# Fitting an antibody to a DUF4440 protein

How do you grip a surface where small side chains sit among long, charged ones? On this DUF4440 domain-containing protein from Actinomycetes, a helix presents alanine, glycine and threonine, with arginines and acidic residues close by. An antibody has to cover the shallow patch while accommodating the charges around it.

All structures and binding outcomes here are computed, not measured in a laboratory.

Target: MDVETLVLRLYAALGTGDEETLLAVLHPKFVGHFAEGMPVGAGRADGPGAARDHWWEIGAAYSARPIVEEIVPCLDGRLLVRGRYRGTRRSDGRPLDAAFTHLWNASDGRLTQLHQLTDTALW

Starting antibody Fv: VH: EVQLVQSGAEVKKPGSSVKVSCKASGYTYKIEIIHWVRQAPGQGLEWIGYIILGFDIAKYAQKFQGRVTLTSDKSTSTAYMELSSLRSEDTAVYYCARMIFQEYYIDVWGQGTTVTVSS VL: DIQMTQSPSSLSASVGDRVTITCRASEHIGNDLSWYQQKPGKVPKLLIYNAKILLEGVPSRFSGSGSGTDFTLTISSLQPEDVATYYCQHIYRPPYTFGQGTRLEIK

Predicted starting complex, target first:
Amino acid sequence: MDVETLVLRLYAALGTGDEETLLAVLHPKFVGHFAEGMPVGAGRADGPGAARDHWWEIGAAYSARPIVEEIVPCLDGRLLVRGRYRGTRRSDGRPLDAAFTHLWNASDGRLTQLHQLTDTALW
Amino acid sequence: EVQLVQSGAEVKKPGSSVKVSCKASGYTYKIEIIHWVRQAPGQGLEWIGYIILGFDIAKYAQKFQGRVTLTSDKSTSTAYMELSSLRSEDTAVYYCARMIFQEYYIDVWGQGTTVTVSS
Amino acid sequence: DIQMTQSPSSLSASVGDRVTITCRASEHIGNDLSWYQQKPGKVPKLLIYNAKILLEGVPSRFSGSGSGTDFTLTISSLQPEDVATYYCQHIYRPPYTFGQGTRLEIK
Repeated sequence: MDVETLVLRLYAALGTGDEETLLAVLHPKFVGHFAEGMPVGAGRADGPGAARDHWWEIGAAYSARPIVEEIVPCLDGRLLVRGRYRGTRRSDGRPLDAAFTHLWNASDGRLTQLHQLTDTALW
Repeated sequence: EVQLVQSGAEVKKPGSSVKVSCKASGYTYKIEIIHWVRQAPGQGLEWIGYIILGFDIAKYAQKFQGRVTLTSDKSTSTAYMELSSLRSEDTAVYYCARMIFQEYYIDVWGQGTTVTVSS
Repeated sequence: DIQMTQSPSSLSASVGDRVTITCRASEHIGNDLSWYQQKPGKVPKLLIYNAKILLEGVPSRFSGSGSGTDFTLTISSLQPEDVATYYCQHIYRPPYTFGQGTRLEIK
């Protein structure tokens, strides 16, 4: 399964709340670098369980989905995704429409690393 | 503009299987979610499952696990629902419905496919 | 699995009445709740998503409220064309279960 297919399966899992699929696409040694300025779920996550906890913490505060705008395959096999998190803050319904960039690594048919940048001031 | 067109009505005997198709037309996204919902005569809406078009990702209500299989064909934008070991209580109208991933709500319903299971 | 319980199962009301239908989730679902209207012989139609957001083209007499586990659909002034069965559905995580429905009649 190529890196683009893994990433799209992960985004679908995040958007549908599908924990089983989310954990299935993550390598046991996955490392997530969630943008440091995030109001929740910021920072480094070591392993699939910690990464899930970061994403679920974000999902508890925001009803939002990663909307892909551009996919750029890198020469070294990594995948750069440019898009927007679109949705609402659950506490008050305030609109969220924040740009993101995700840099993904994959090995052995699973995702091994995420570097996330997003416009955290909009969260 | 999106339309969902389902295959025609089916009359089946108990113990057989039925396969209903649902073809999406119009604008599509990289992630497309097709839900399957049924409604027995005089009864409420019952969620069967969903499939993400072009991916082998399907989820099912526990009641249907083992009897229903959801598949898709990305080249034709078509989702399929197959229900096996049919019983009389499976008599219902079967709907497909598309969820807009961006807005996360179901925006389009198919016209429904009546499946009648009788001996 | 998350269970959705609607009440009442049916009700009758007069034209112009304020009608309230409730939906309770067995678990916290945030605001991931949709309301549907189904008129006799018709396919279901989305009215409200994200618990409170009215779909474009739906009359403003319909409104939604609530979050977490308790949700309400309100019709501020019932009209004859509102005769239908109403369903809630959560879309928090699979399986995406429906409430059992509320049948609304004019009388």

Numbering is sequential along each chain. Antibody residues are marked VH or VL, and unmarked residues belong to the target. Each step is compared with the baseline, the best design so far.

## 1. VH Phe101

With leucine in place of VH Phe101, affinity will probably fall sharply. The phenyl ring, in CDR-H3, lies across Ala12, Gly15, Arg65 and Ile67, bridging helix and strand. The variant cannot be placed reliably, so its contacts are unknown. Leucine may cover too little surface in this setting. The baseline stays.

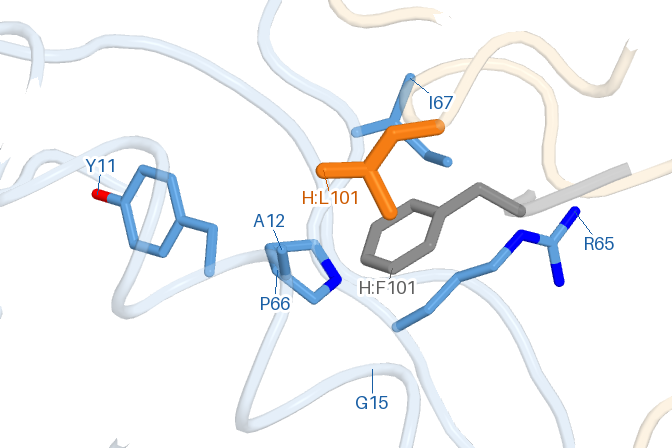
Leucine in place of VH Phe101 near Ala12, Gly15, Arg65 and Ile67, with the old side chain gray, the new one orange and the target's residues blue. Throughout, dashed lines are the polar contacts of just the one model drawn; the text follows the consensus of the predictions, so the two can differ.

## 2. VH Ile57, Phe101 and Tyr104

The model says that tyrosine in place of VH Ile57, lysine in place of VH Phe101 and aspartate in place of VH Tyr104 greatly weaken the interface. In the baseline, VH Ile57 rests against Arg9 and Thr21, and VH Tyr104 hydrogen-bonds to the Gly15 backbone. No dependable complex emerges. A lysine beside Arg65 could be costly, but the effects cannot be separated, and none of the replacements is kept.

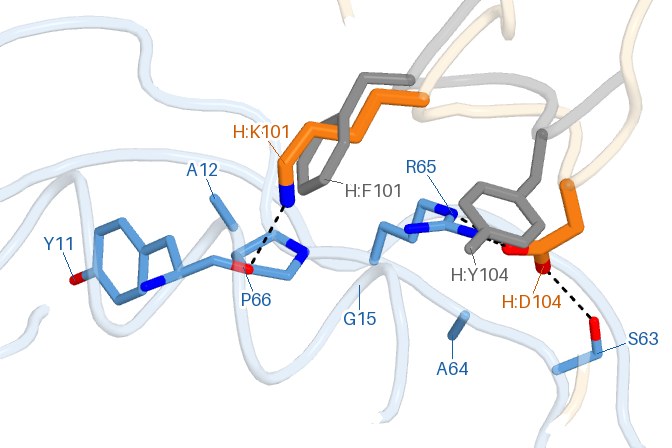
Lysine in place of VH Phe101 and aspartate in place of VH Tyr104, near Gly15, Ser63 and Arg65.

## 3. VH Phe101, Gln102 and Tyr104

Histidine in place of VH Phe101, phenylalanine in place of VH Gln102 and tryptophan in place of VH Tyr104 bring a large predicted affinity loss. The original trio covers Gly15, Arg65 and Ile67, while the variant's position is uncertain. Aromatic character alone apparently does not ensure a fit, and the baseline stands.

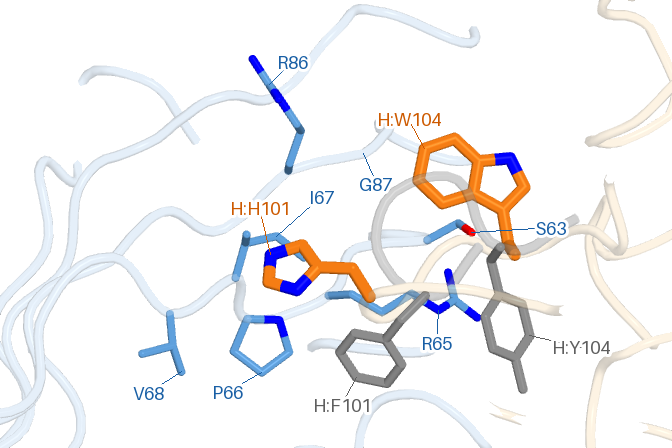
Histidine in place of VH Phe101 and tryptophan in place of VH Tyr104, laid onto the earlier pose near Arg65, Ile67 and Arg86.

## 4. VH Tyr50

Serine in place of VH Tyr50 is predicted to bind far more loosely. This CDR-H2 tyrosine both leans on Thr16 and hydrogen-bonds to it. The model finds no convincing arrangement with serine, whose small, polar side chain may leave a gap in the binding surface. Tyrosine stays.

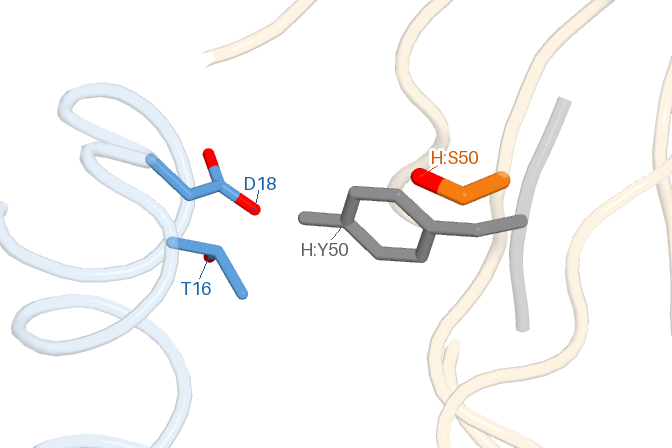
Serine in place of VH Tyr50, beside Thr16 and Asp18.

## 5. VL Pro94

For threonine in place of VL Pro94, the computed call is much worse. The proline only grazes Thr16 and Gly17, and the variant has no trustworthy pose, so contacts do not explain the loss. Proline restricts the backbone and may help shape CDR-L3. It is retained.

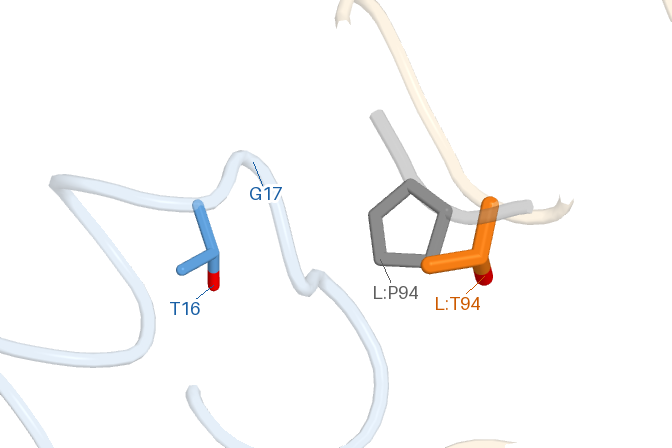
Threonine in place of VL Pro94, laid onto the earlier pose beside Thr16 and Gly17.

## 6. VH Phe55

With leucine in place of VH Phe55, affinity will probably rise substantially. The phenylalanine in CDR-H2 touches Thr5, Leu8 and Arg9. Leucine gives up Thr5, keeps the other contacts and adds a backbone hydrogen bond to Arg9, suggesting that a smaller side chain lets the loop settle against the helix. VL Asp32 loses its hydrogen bond to Ser63, but this design becomes the baseline.

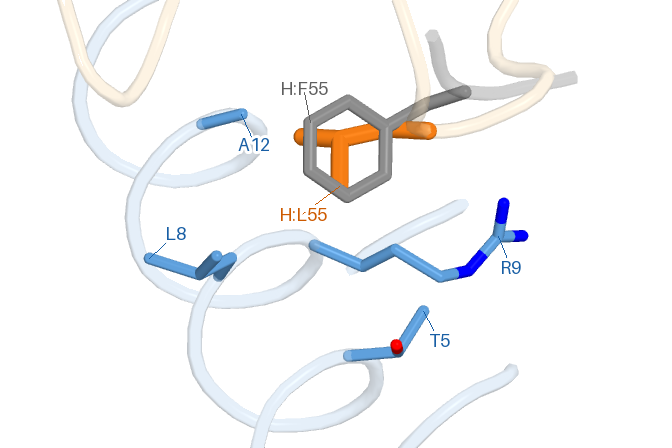
Leucine in place of VH Phe55, among Thr5, Leu8, Arg9 and Ala12.

## 7. VH Lys30, Ile57 and Phe101

According to the model, arginine in place of VH Lys30, serine in place of VH Ile57 and leucine in place of VH Phe101 weaken the interface severely. The baseline's salt bridge from VH Lys30 to Glu4 disappears, serine only brushes Thr21, and leucine holds Gly15 and Arg65 without Ala12 or Ile67. The antibody shifts, and VH Leu55 stops packing against Arg9. Contact thins in several places at once, so no single replacement can be blamed. All are dropped.

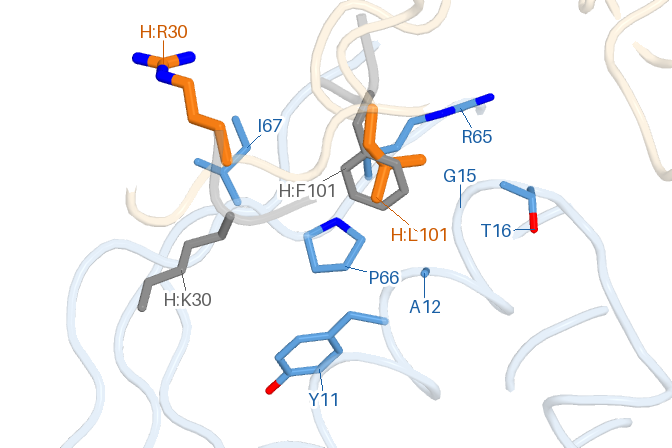
Leucine in place of VH Phe101 and arginine in place of VH Lys30, with Ala12, Gly15, Arg65 and Ile67.

## 8. VH Ile57, VL Asn31 and VL Tyr92

Glutamate in place of VH Ile57, glutamate in place of VL Asn31 and threonine in place of VL Tyr92 give a steep predicted loss. VH Glu57 trades packing for a salt bridge to Arg9 and a hydrogen bond to Thr21. VL Glu31, however, hardly reaches Arg90, the asparagine's hydrogen-bond partner, and VL position 92 remains peripheral. VH Ile31 also leaves Tyr11 and Ala12, and VH Phe101 leaves Gly15. The new polar contacts seem not to repay these losses, so the baseline holds.

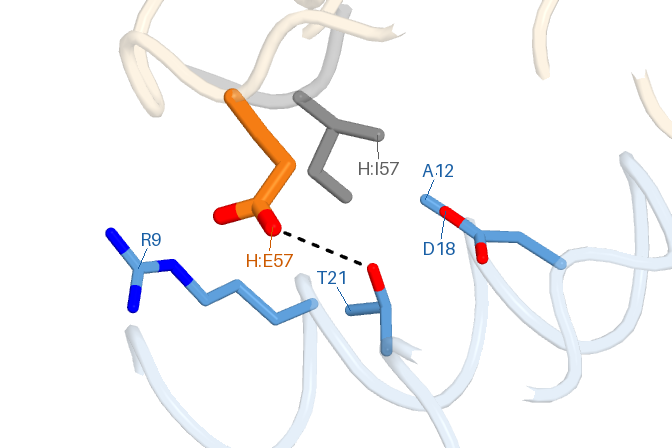
Glutamate in place of VH Ile57, near Arg9, Asp18 and Thr21.

## 9. VH Tyr50, Lys59 and Phe101

Aspartate in place of VH Tyr50, aspartate in place of VH Lys59 and tyrosine in place of VH Phe101 probably make binding much looser. VH Lys59 forms salt bridges with Asp18 and Glu20, so reversing its charge and adding another acid nearby could repel that patch. With no reliable structure for the variant, this remains an inference. Nothing carries forward.

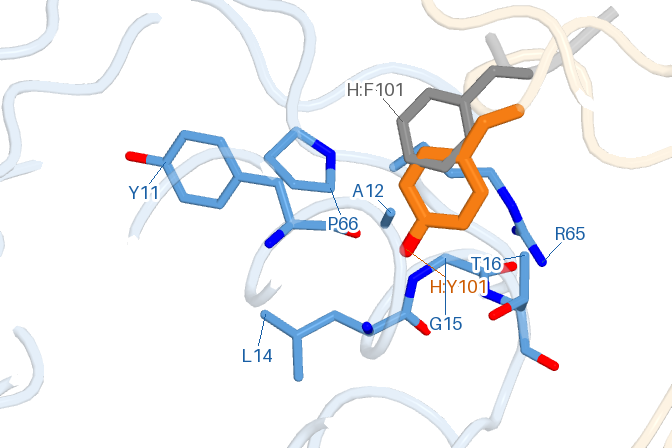
Tyrosine in place of VH Phe101, laid onto the earlier pose near Tyr11, Gly15 and Arg65.

## 10. VH Leu55, VH Gln102 and VL Tyr92

For aspartate in place of VH Leu55, valine in place of VH Gln102 and serine in place of VL Tyr92, the prediction is far worse. The model cannot settle on a complex. Aspartate might seem a natural partner for Arg9, but it would put charge where leucine packs against Leu8. The other replacements may contribute too, and the baseline is unchanged.

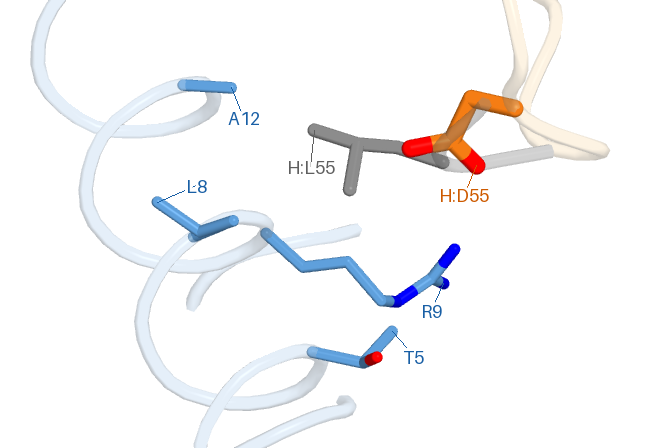
Aspartate in place of VH Leu55, laid onto the earlier pose beside Leu8 and Arg9.

## 11. VH Phe101

With tryptophan in place of VH Phe101, affinity will probably stay about level. The larger ring keeps Ala12, Gly15 and Arg65 and reaches Tyr11. The residue also hydrogen-bonds to the Pro66 backbone and, through its own backbone, to Arg65. Against that, it loses Ile67, and VL Asn31 loses its bond to Arg90. These changes may cancel, and the baseline keeps phenylalanine.

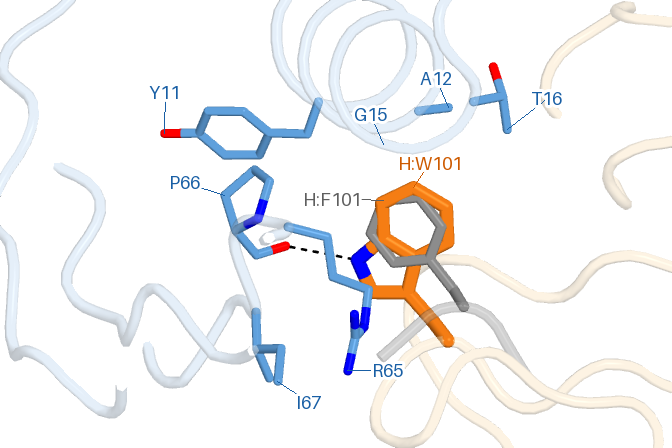
Tryptophan in place of VH Phe101, among Tyr11, Gly15, Arg65 and Pro66.

## 12. VH Phe101, VH Gln102 and VL Gly30

The model says that leucine in place of VH Phe101, glutamate in place of VH Gln102 and tyrosine in place of VL Gly30 strengthen the interface. The glycine in CDR-L1 has no lasting contact, whereas tyrosine lies against Ala60 and Arg90. VH Leu101 covers less than phenylalanine but adds a backbone hydrogen bond to Arg65, and VH Glu102 keeps the Ile67 contact. VH Lys30 lets go of Glu4, and VH Ile31 of Tyr11.

All three replacements enter the baseline and share the credit. The same leucine fares badly in steps 1 and 7, so its effect appears to depend on the rest of the design.

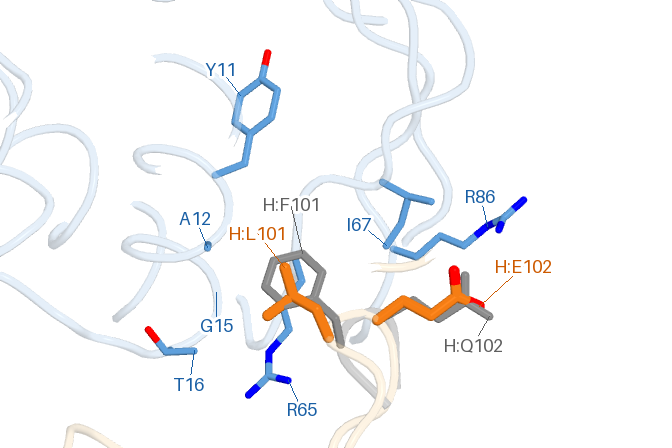
Leucine in place of VH Phe101 and glutamate in place of VH Gln102, near Gly15, Arg65, Ile67 and Arg86.

## 13. VL Asp32

Arginine in place of VL Asp32 gives a predicted affinity loss. A salt bridge with Arg90 becomes a close encounter between positive charges, the likely cause. VH Glu102 gains packing and a backbone hydrogen bond with Arg65, apparently too little to compensate. Aspartate stays.

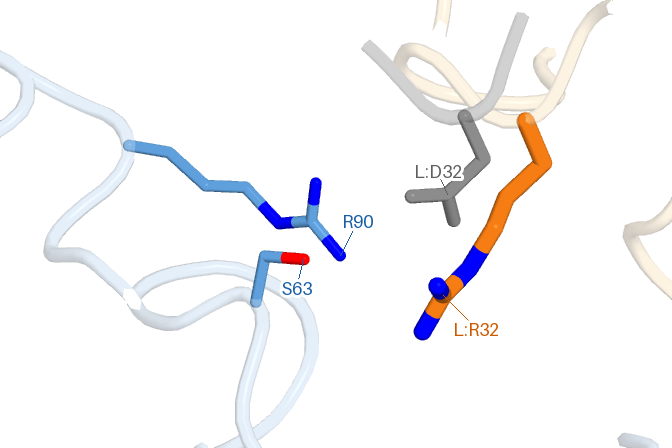
Arginine in place of VL Asp32, beside Ser63 and Arg90.

## 14. VH Tyr104, VH Ile106 and VL Tyr96

Glycine in place of VH Tyr104, methionine in place of VH Ile106 and phenylalanine in place of VL Tyr96 leave predicted binding hard to distinguish from the baseline. Glycine sheds most of the tyrosine's contact with Ser63 and Arg65, and VH position 106 stays clear of the target. VL Phe96 packs against Thr16, where the tyrosine hydrogen-bonds to the backbone. VH Lys30 regains Glu4 and VH Ile31 meets Leu8, perhaps offsetting the losses. The variant is not adopted.

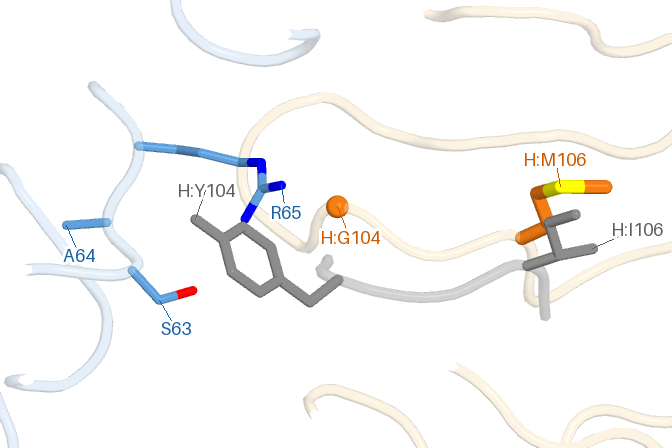
Glycine in place of VH Tyr104 and methionine in place of VH Ile106, with Ser63, Ala64 and Arg65.

## 15. VH Tyr50

For leucine in place of VH Tyr50, the computed call is little difference. Contact with Thr16 disappears and VL Pro94 leaves Asp18, while VH Ile31 gains Leu8 and Tyr11 and VH Lys59 hydrogen-bonds to Thr21. The tyrosine's hydrogen bond thus looks dispensable here. Leucine may supply nonpolar bulk that serine and aspartate lack, although those variants come from earlier baselines. Tyrosine remains.

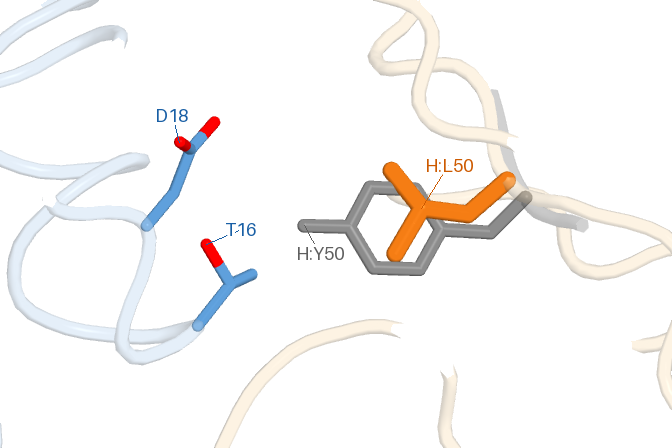
Leucine in place of VH Tyr50, beside Thr16 and Asp18.

## 16. VH Glu102, VL Tyr30 and VL Pro94

With glutamine in place of VH Glu102, leucine in place of VL Tyr30 and alanine in place of VL Pro94, affinity will probably decrease. Glutamine still touches Ile67, but leucine keeps only Arg90, losing Ala60. Alanine gives up the proline's contact with Asp18, and VL Arg93 leaves Gly17. VH Tyr104 gains Ala64, yet the thinner VL contact plausibly outweighs it. The baseline stands.

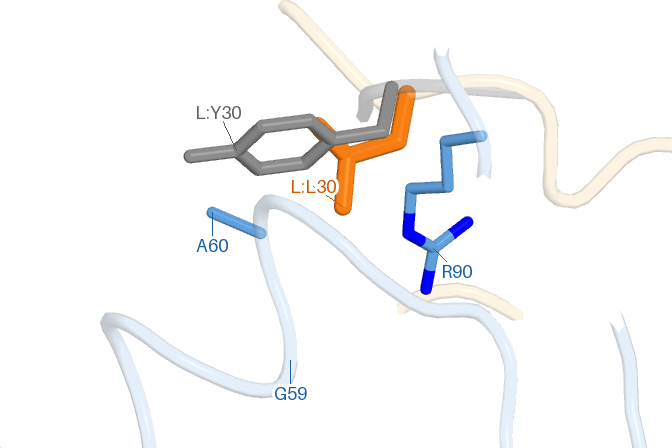
Leucine in place of VL Tyr30, near Gly59, Ala60 and Arg90.

## The resulting design

The best design is the one from step 12, carrying VH Leu55, VH Leu101, VH Glu102 and VL Tyr30. Its interface is modelled with confidence, and it is predicted to bind far better than the start.

Final Fv: VH: EVQLVQSGAEVKKPGSSVKVSCKASGYTYKIEIIHWVRQAPGQGLEWIGYIILGLDIAKYAQKFQGRVTLTSDKSTSTAYMELSSLRSEDTAVYYCARMILEEYYIDVWGQGTTVTVSS VL: DIQMTQSPSSLSASVGDRVTITCRASEHIYNDLSWYQQKPGKVPKLLIYNAKILLEGVPSRFSGSGSGTDFTLTISSLQPEDVATYYCQHIYRPPYTFGQGTRLEIK

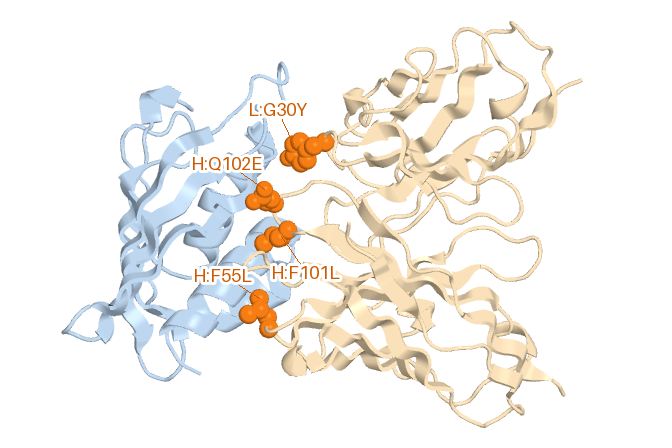
The final complex, with the target pale blue, the antibody pale orange and side chains that differ from the start as orange spheres.

## What this target wants

Along the helix, the predictions favor compact nonpolar side chains. Leucine at VH position 55, against Leu8 and Arg9, is the only gain traced to a single replacement. VH Ile57 covers Arg9 and Thr21 alongside it. Near Thr16, VH position 50 appears to need bulk, with tyrosine and leucine both workable.

Across Gly15 and Arg65, VH position 101 suits phenylalanine or tryptophan, or leucine in the design that also has VH Glu102 against Ile67 and VL Tyr30 against Ala60 and Arg90. VH Tyr104 and the hydroxyl of VL Tyr96 look more negotiable.

Around the edges, the predictions favor matched charges: VH Lys59 facing Asp18 and Glu20, and VL Asp32 facing Arg90 with a hydrogen bond from VL Asn31. They argue against a positive charge beside Arg90, small polar residues at VH position 50 and replacing VL Pro94. Be wary, too, of trading packing for an acid near Arg9, since both combinations that do so are predicted to bind much more weakly.